Client: What chemical problem does this site on ethanolamine kinase pose?

Consultant: Its mostly helical surface mixes alanines and larger hydrophobic side chains with glutamates and other polar groups. A binder has to cover the oily parts without stranding charges away from water.

Client: The target sequence, possibly one domain of the enzyme, is: MQVVREIVEELPEAFAVQKITRLGGLTNVVYHVETDKDDLCVRIPGEGTEAYINRYNEARAARETARVGVSAPVLHFDEKSGQCVTKYLAGTVTMSAEAFNSRQGAPERAGEALRSLHSSDATFNNVFDVFALIDEYLAVLKAKEATVPDGYHEVLASAEQARAALRKNPVPLAPCHCDPLSENFLDAGDKMWIVDWEYSGMNDPLWDLGDFSVEANLSQENEAALMWSYFGRSPSLSEYGRIVIYKALCDLVWTLWGLIQHVNDNPADDFWAYAVNRFHRCSRLMATSEYKTAVAAVAQN

The starting minibinder is: KKKKKKKKRRRYRRIQIKFFKRFMKLFAALTPLIEEKNDDGGDDDDDDDVEEIFEEAQKEYDEIQEELGEEEEEEEEEEE

Co-folded model of the target and the binder:
């Protein structure tokens, strides 16, 4: 509370703080600050996040996405601490997987927001390369001799087939969220806002669609609505194949991340259970005929 | 006007989902054909056969898109 008041008082524009309410967050603490003018959102990063979050890259993405109208206007971003002040988006609902599957038009509004992001002239400082990340995580797990789930090597072999197909037919990179958890969407009812750019980078735009669909646990009908609003047409065979591949790869990446948290004895959660749940979903999708067709479709382009 | 625009979006949503389901059926129909060709993988002759499968799939995809466009045009005309 005292830290939040000090952050607001140090802004170039003067605000009279009227009320501070904690909104939540375990890793990042977020506050709603009511003022004599616009309400503000103040985010204070948790301890230990600086080891894996590049605040210079995040600040660029936050400012760029605000500029193009995808994310909340940024009043202040401290690149050293990661403390951030944005305009509070009044009248929005923080989304969840349940909300995306029950709130009418929400999948379509998310698709429109992602299209707006990916087609914008926003530019980020970094590239998000899912295979570089996988390779990095595999090296850590090998060095630590981590316990892995049954079927691990078969999943890795299947991921290598997807890598080869994607590499054969590369696509232009676009500004991407890269971690589109449902909670990073704020629905105003007439517009979906996207927030929290800690993992953002220039990437294959269809990564965001695959990852979002998995994180929101979209029904087939709602996934169709997402894709239609995003493309303005049906996806091509190759585009759909890329989305299916990225649905599998997002679960793989987060499996590997969870295994690393487990082998490091991170007490914040049961990371073995987390990793195994993500691994099983990845493995189930990779075993389907649909995934095999997706790899072939992407290789054909 | 907002209510009419939302109602129009809901009707287009139904049409679009209908044709997306046809697209999904097209995609699923490719799987057994590709599996018949991919038993060994990596052969140049096999690439030609898989290419033909996707060429035929592209023709069906194009038909689905044409039918979708026709149905969307019919829906617009029914508004007035």
């Amino acid at each position: 509370m005292q830290v939040v008041r000090e952050i607001v008082e140090e802004l170039p524009e003067a605000f009279a703080v009227q009320k501070i309410t904690r909104l939540g967050g375990l890793t990042n603490v977020v506050y709603h600050v009511e003022t004599d003018k616009d309400d503000l959102c103040v985010r204070i990063p948790g301890e230990g996040t600086e080891a894996y979050i590049n605040r210079y890259n995040e600040a660029r993405a936050a400012r760029e996405t605000a500029r193009v109208g995808v994310s909340a206007p940024v009043l202040h971003f401290d690149e050293k601490s990661g403390q951030c002040v944005t305009k509070y988006l009044a009248g929005t609902v923080t989304m969840s997987a349940e909300a995306f599957n029950s709130r009418q038009g929400a999948p379509e509004r998310a698709g429109e927001a992602l299209r707006s992001l990916h087609s914008s002239d926003a530019t980020f400082n970094n590239v998000f390369d899912v295979f570089a990340l996988i390779d990095e995580y595999l090296a850590v797990l090998k060095a630590k001799e981590a316990t892995v789930p049954d079927g691990y090597h078969e999943v890795l072999a299947s991921a290598e087939q997807a890598r080869a197909a994607l590499r054969k037919n590369p696509v232009p990179l676009a500004p991407c969220h890269c971690d589109p958890l449902s909670e990073n969407f704020l629905d105003a009812g007439d517009k979906m806002w996207i927030v929290d750019w800690e993992y953002s980078g220039m990437n294959d735009p269809l990564w965001d669609l695959g990852d979002f669909s998995v994180e929101a646990n979209l029904s087939q009908e709602n996934e169709a609505a997402l894709m239609w609003s995003y493309f303005g047409r049906s996806p091509s065979l190759s585009e759909y194949g890329r989305i299916v591949i990225y649905k599998a790869l997002c679960d793989l990446v987060w499996t590997l991340w969870g295994l690393i948290q487990h082998v490091n004895d991170n007490p914040a959660d049961d990371f073995w259970a987390y990793a195994v749940n993500r691994f099983h979903r990845c493995s189930r999708l990779m075993a389907t005929s649909e995934y095999k067709t997706a790899v072939a479709a992407v290789a054909q382009n | 006007k907002k209510k009419k625009k939302k109602k129009k979006r809901r009707r287009y949503r139904r049409i679009q989902i209908k044709f997306f389901k046809r697209f999904m059926k097209l995609f699923a129909a490719l799987t057994p054909l590709i599996e018949e060709k991919n038993d060994d993988g990596g052969d140049d002759d096999d690439d030609d056969d898989v290419e033909e499968i996707f060429e035929e799939a592209q023709k069906e995809y194009d038909e689905i898109q044409e039918e979708l466009g026709e149905e969307e045009e019919e829906e617009e005309e029914e508004e007035e």

Consultant: The binder has 80 residues, so any residue numbered above 100 is the target's. All structures and outcomes here are computed, not measured. Each candidate modifies the best so far, the working design.

Client: Is a candidate with Q16→R, T31→N and D47→E expected to keep, gain or lose binding?

Consultant: Likely to gain, and it becomes the working design. R16 still lies against the target's W228, without glutamine's hydrogen bond. N31 gives up a hydrogen bond to S289 but reaches K292, while the longer E47 forms a salt bridge with K168. No single substitution can take the credit.

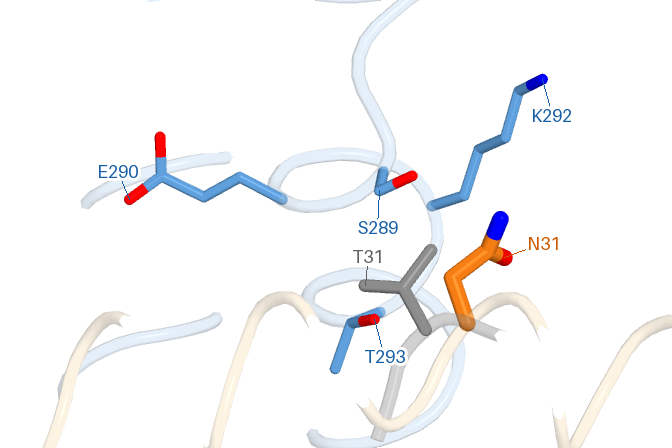
T31→N beside target S289, E290, K292 and T293, with the old side chain gray, the new one orange and target residues blue. Only one of the repeated predictions is pictured each time, with dashes for its possible hydrogen bonds; only those that persist from model to model count as bonds in the text.

Client: Claim: a candidate with M24→R, N31→Q and E51→K binds about as well as the working design. True or false?

Consultant: False; it is predicted to bind worse. R24 adds hydrogen bonds to Q220 and Y240 and a salt bridge to E290, while Q31 and K51 keep their predecessors' contacts. However, the binder's Y61 loses its packing against P235 and S236, which may offset the gains.

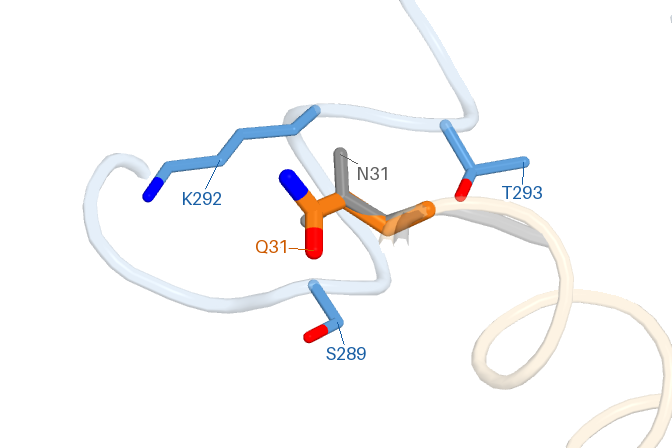
N31→Q with target S289, K292 and T293.

Client: True or false: F20→V with E51→K would favor binding.

Consultant: False; predicted binding is far worse. F20 fits against A224, M227 and Y240, whereas valine reaches only A224 and W228. Position 51 just grazes Q300 either way, so the missing ring is the likelier cause.

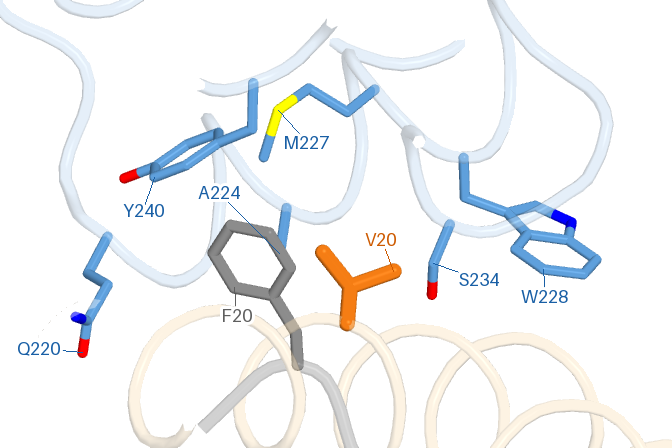
F20→V with target Q220, A224, M227, W228, S234 and Y240.

Client: Would binding be better or worse after R16→V and F54→L?

Consultant: Far worse, by prediction. V16 still touches W228, but L54 keeps only Q300, losing A296 and A297. Alanines leave a shallow surface that a broad ring plausibly covers better, though losing the arginine may also matter.

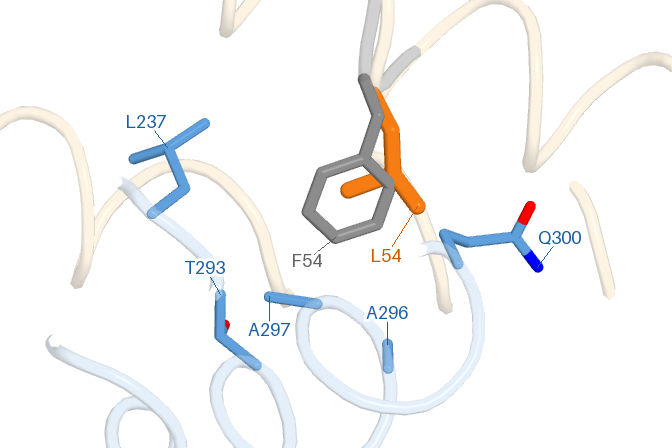
F54→L with target L237, T293, A296, A297 and Q300.

Client: What do I17→V and M24→R do to affinity?

Consultant: They leave predicted affinity about the same, so the working design stands. V17 retains isoleucine's contact with E221. R24 again bonds to Q220, Y240 and E290, and Y61 again loses its packing, so these effects may cancel.

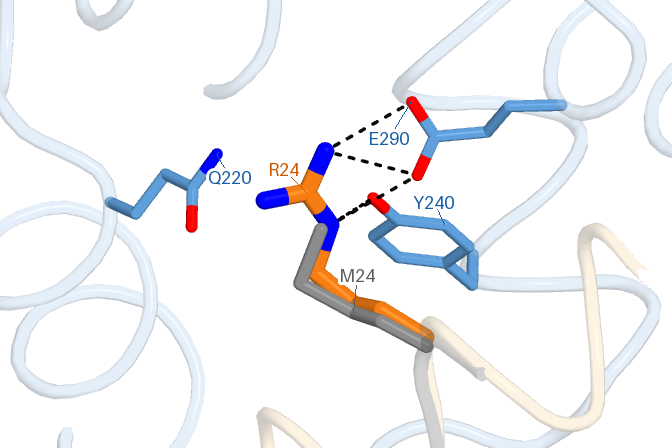
M24→R with target Q220, Y240 and E290.

Client: Should F23→Y, A28→I and L30→Q keep, gain or lose binding?

Consultant: They are predicted to lose it heavily. No reliable bound arrangement emerges, leaving only the old contacts to reason from. F23 rests against L237 and Y240, A28 skims S289 and T293, and L30 covers T293. Added polarity at 23 or 30, or bulk at 28, could each disturb that fit.

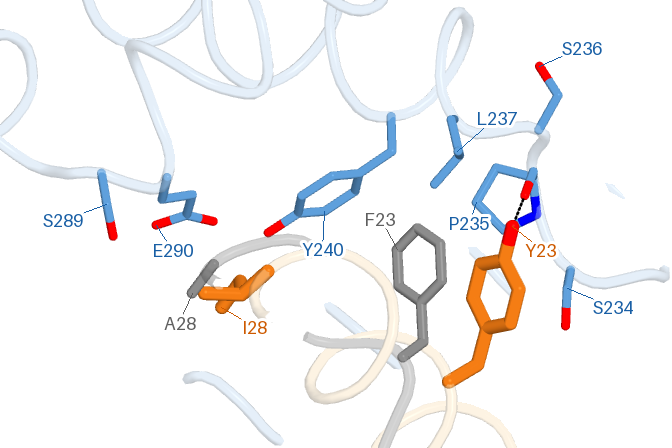
F23→Y and A28→I with target residues including L237, Y240 and S289.

Client: Claim: L30→Q, N31→Q and E35→L leave binding about equal. True or false?

Consultant: False; modelled binding is far worse, and the binder's placement is uncertain. Leucine cannot reproduce E35's salt bridge to K292, and glutamine makes L30's contact with T293 polar. Q31 keeps asparagine's contacts in an earlier candidate, making it a weaker suspect.

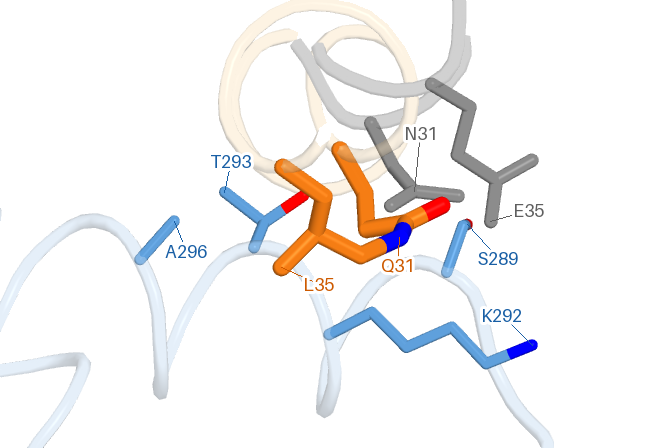
N31→Q and E35→L with target S289, K292, T293 and A296.

Client: True or false: F20→V, M24→R and I34→V would favor binding.

Consultant: False; they strongly disfavor it in the prediction, which gives no dependable complex. I34 only brushes A296 beforehand. Both candidates carrying V20 fare badly, suggesting that the ring against M227 and Y240 matters, although neither isolates it.

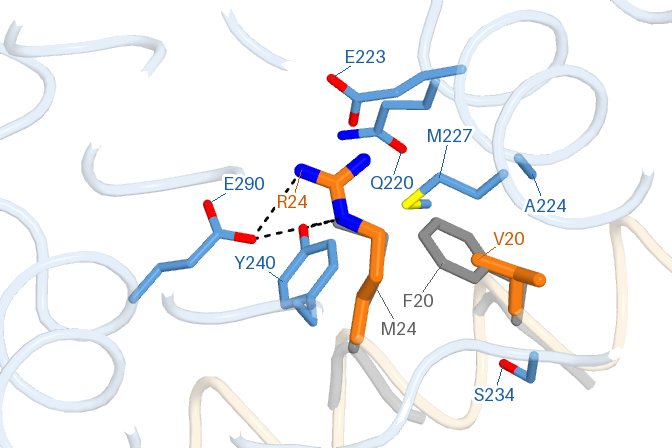
F20→V and M24→R with target residues including Q220, A224, M227, Y240 and E290.

Client: Better or worse after E52→D and F54→M?

Consultant: Far worse, as computed. Position 52 has no persistent target contact in either form, and M54 retains A297 and Q300 but loses A296. That again points toward the ring, though aspartate, a poorer helix former than glutamate, could also weaken the binder's second helix.

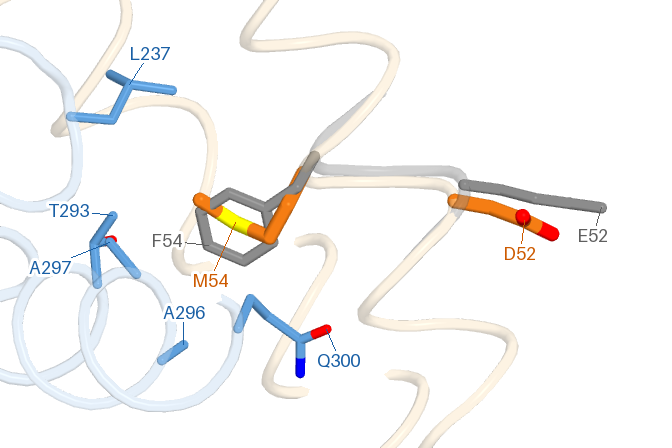
F54→M and E52→D with target L237, T293, A296, A297 and Q300.

Client: What happens to affinity with R16→I and F27→L?

Consultant: Predicted affinity falls sharply. F27 nestles among L237, Y240, E290, T293, A294 and A297, while leucine reaches only L237 and Y240. I16 still meets W228. Leucine seems too small to bridge the two target helices, although the substitution at 16 may share the blame.

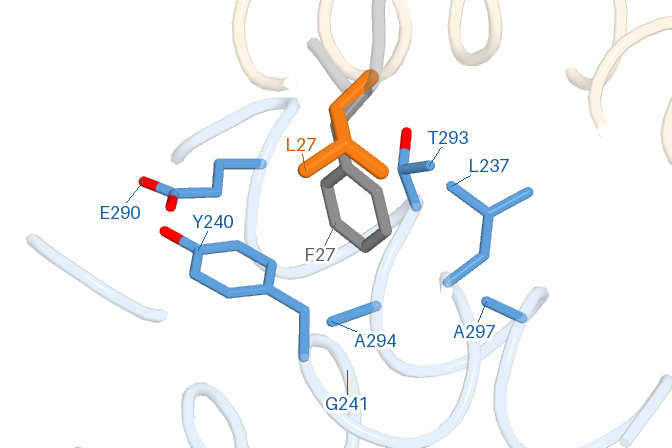
F27→L with target L237, Y240, G241, E290, T293, A294 and A297.

Client: Are K6→L, R16→K and E35→Q expected to keep, gain or lose binding?

Consultant: Likely to lose. Position 6 gives up a marginal contact with Q104, and K16 stays against W228. Neutral Q35 loses the salt bridge to K292, and the binder's N31 slips off that lysine too, so a looser hold there may contribute.

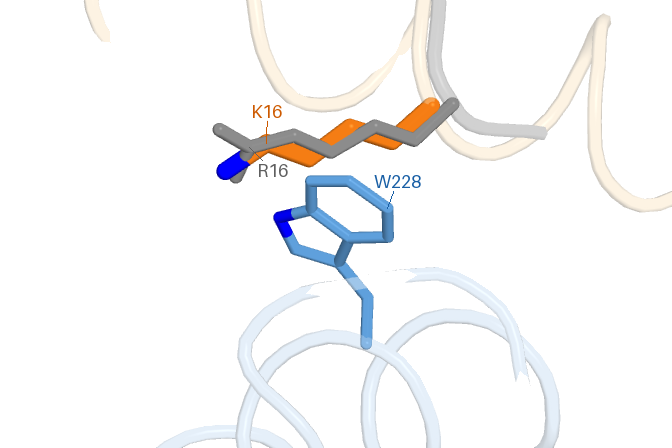
R16→K with target W228.

Client: Claim: a candidate with R10→E, L30→W and I34→M matches the working design. True or false?

Consultant: False; it is expected to bind far worse, and has no trustworthy docked structure. Tryptophan may be too bulky where L30 meets T293. R10 and I34 only graze Q104 and A296 respectively, but their replacements cannot be cleared.

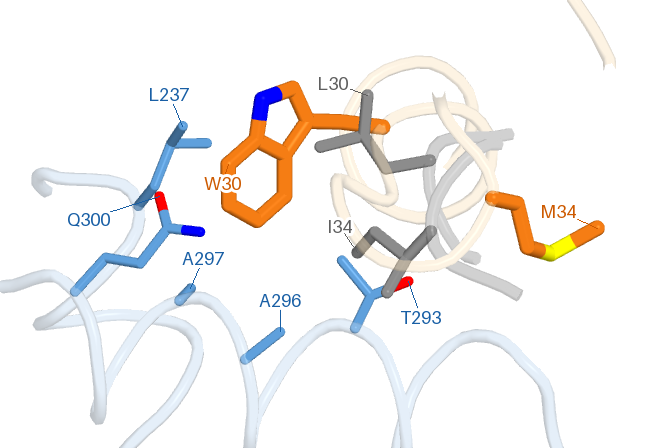
L30→W and I34→M with target L237, T293, A296, A297 and Q300.

Client: True or false: F19→Y with M24→R would favor binding.

Consultant: True, as predicted, and this becomes the working design. Where methionine merely touches Q220, arginine hydrogen-bonds to Q220 and Y240 and pairs with E290's negative charge. This time Y61 keeps its packing, which may let those bonds pay off. Neither F19 nor Y19 steadily touches the target, so contacts do not explain tyrosine's part.

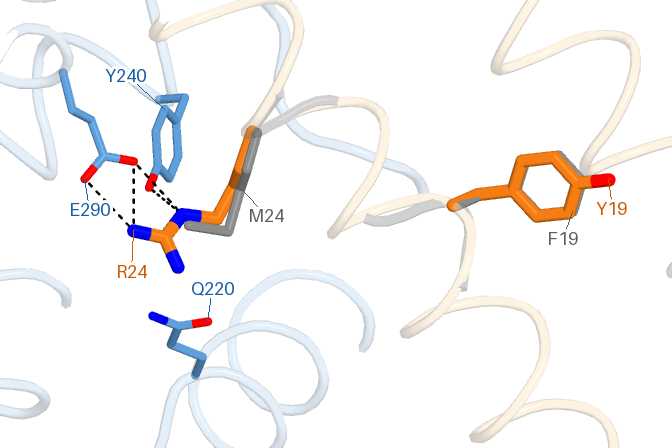
M24→R and F19→Y with target Q220, Y240 and E290.

Client: Would binding be better or worse after I34→V and A57→G?

Consultant: Far worse in the prediction, and the binder shifts. Position 34 trades a faint contact with A296 for K292, and glycine loses alanine's light touch on L237. The binder's K21 loses its salt bridge to E221, and R24 its hydrogen bond to Q220. Glycine may loosen the second helix, or valine may alter the seating.

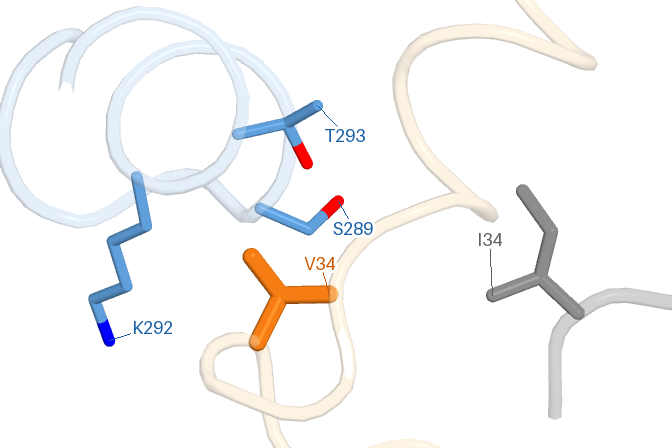
I34→V with target S289, K292 and T293, the old binder overlaid on the new pose.

Client: Which design is best overall?

Consultant: The one carrying Q16→R, F19→Y, M24→R, T31→N and D47→E. It is predicted to bind far better than the start, with a confidently modelled interface. Its sequence is: KKKKKKKKRRRYRRIRIKYFKRFRKLFAALNPLIEEKNDDGGDDDDEDDVEEIFEEAQKEYDEIQEELGEEEEEEEEEEE

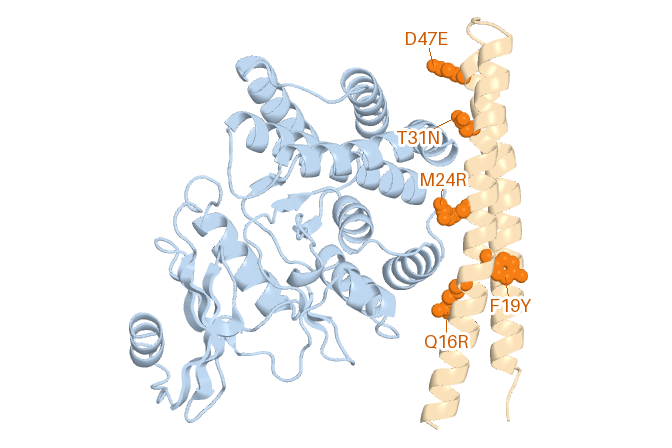
The final complex, target pale blue and binder pale orange, with side chains that differ from the start as orange spheres.

Client: What does this target want from a binder?

Consultant: The predictions favor a core of phenylalanines: F20 against A224, M227 and Y240, F23 against L237 and Y240, F27 bridging two helices, and F54 over A296 and A297. Around it, they favor leucine at 30 on T293, arginine at 16 on W228, asparagine at 31 near S289, and an acid at 35 near K292. Arginine at 24 suits Q220, Y240 and E290, apparently provided that Y61 stays against P235 and S236.

They disfavor smaller aliphatic replacements at 20, 27 and 54, polar or oversized residues at 30, and trimming lightly contacting positions such as 34 and 57. Because every candidate combines substitutions, each of these preferences remains an inference.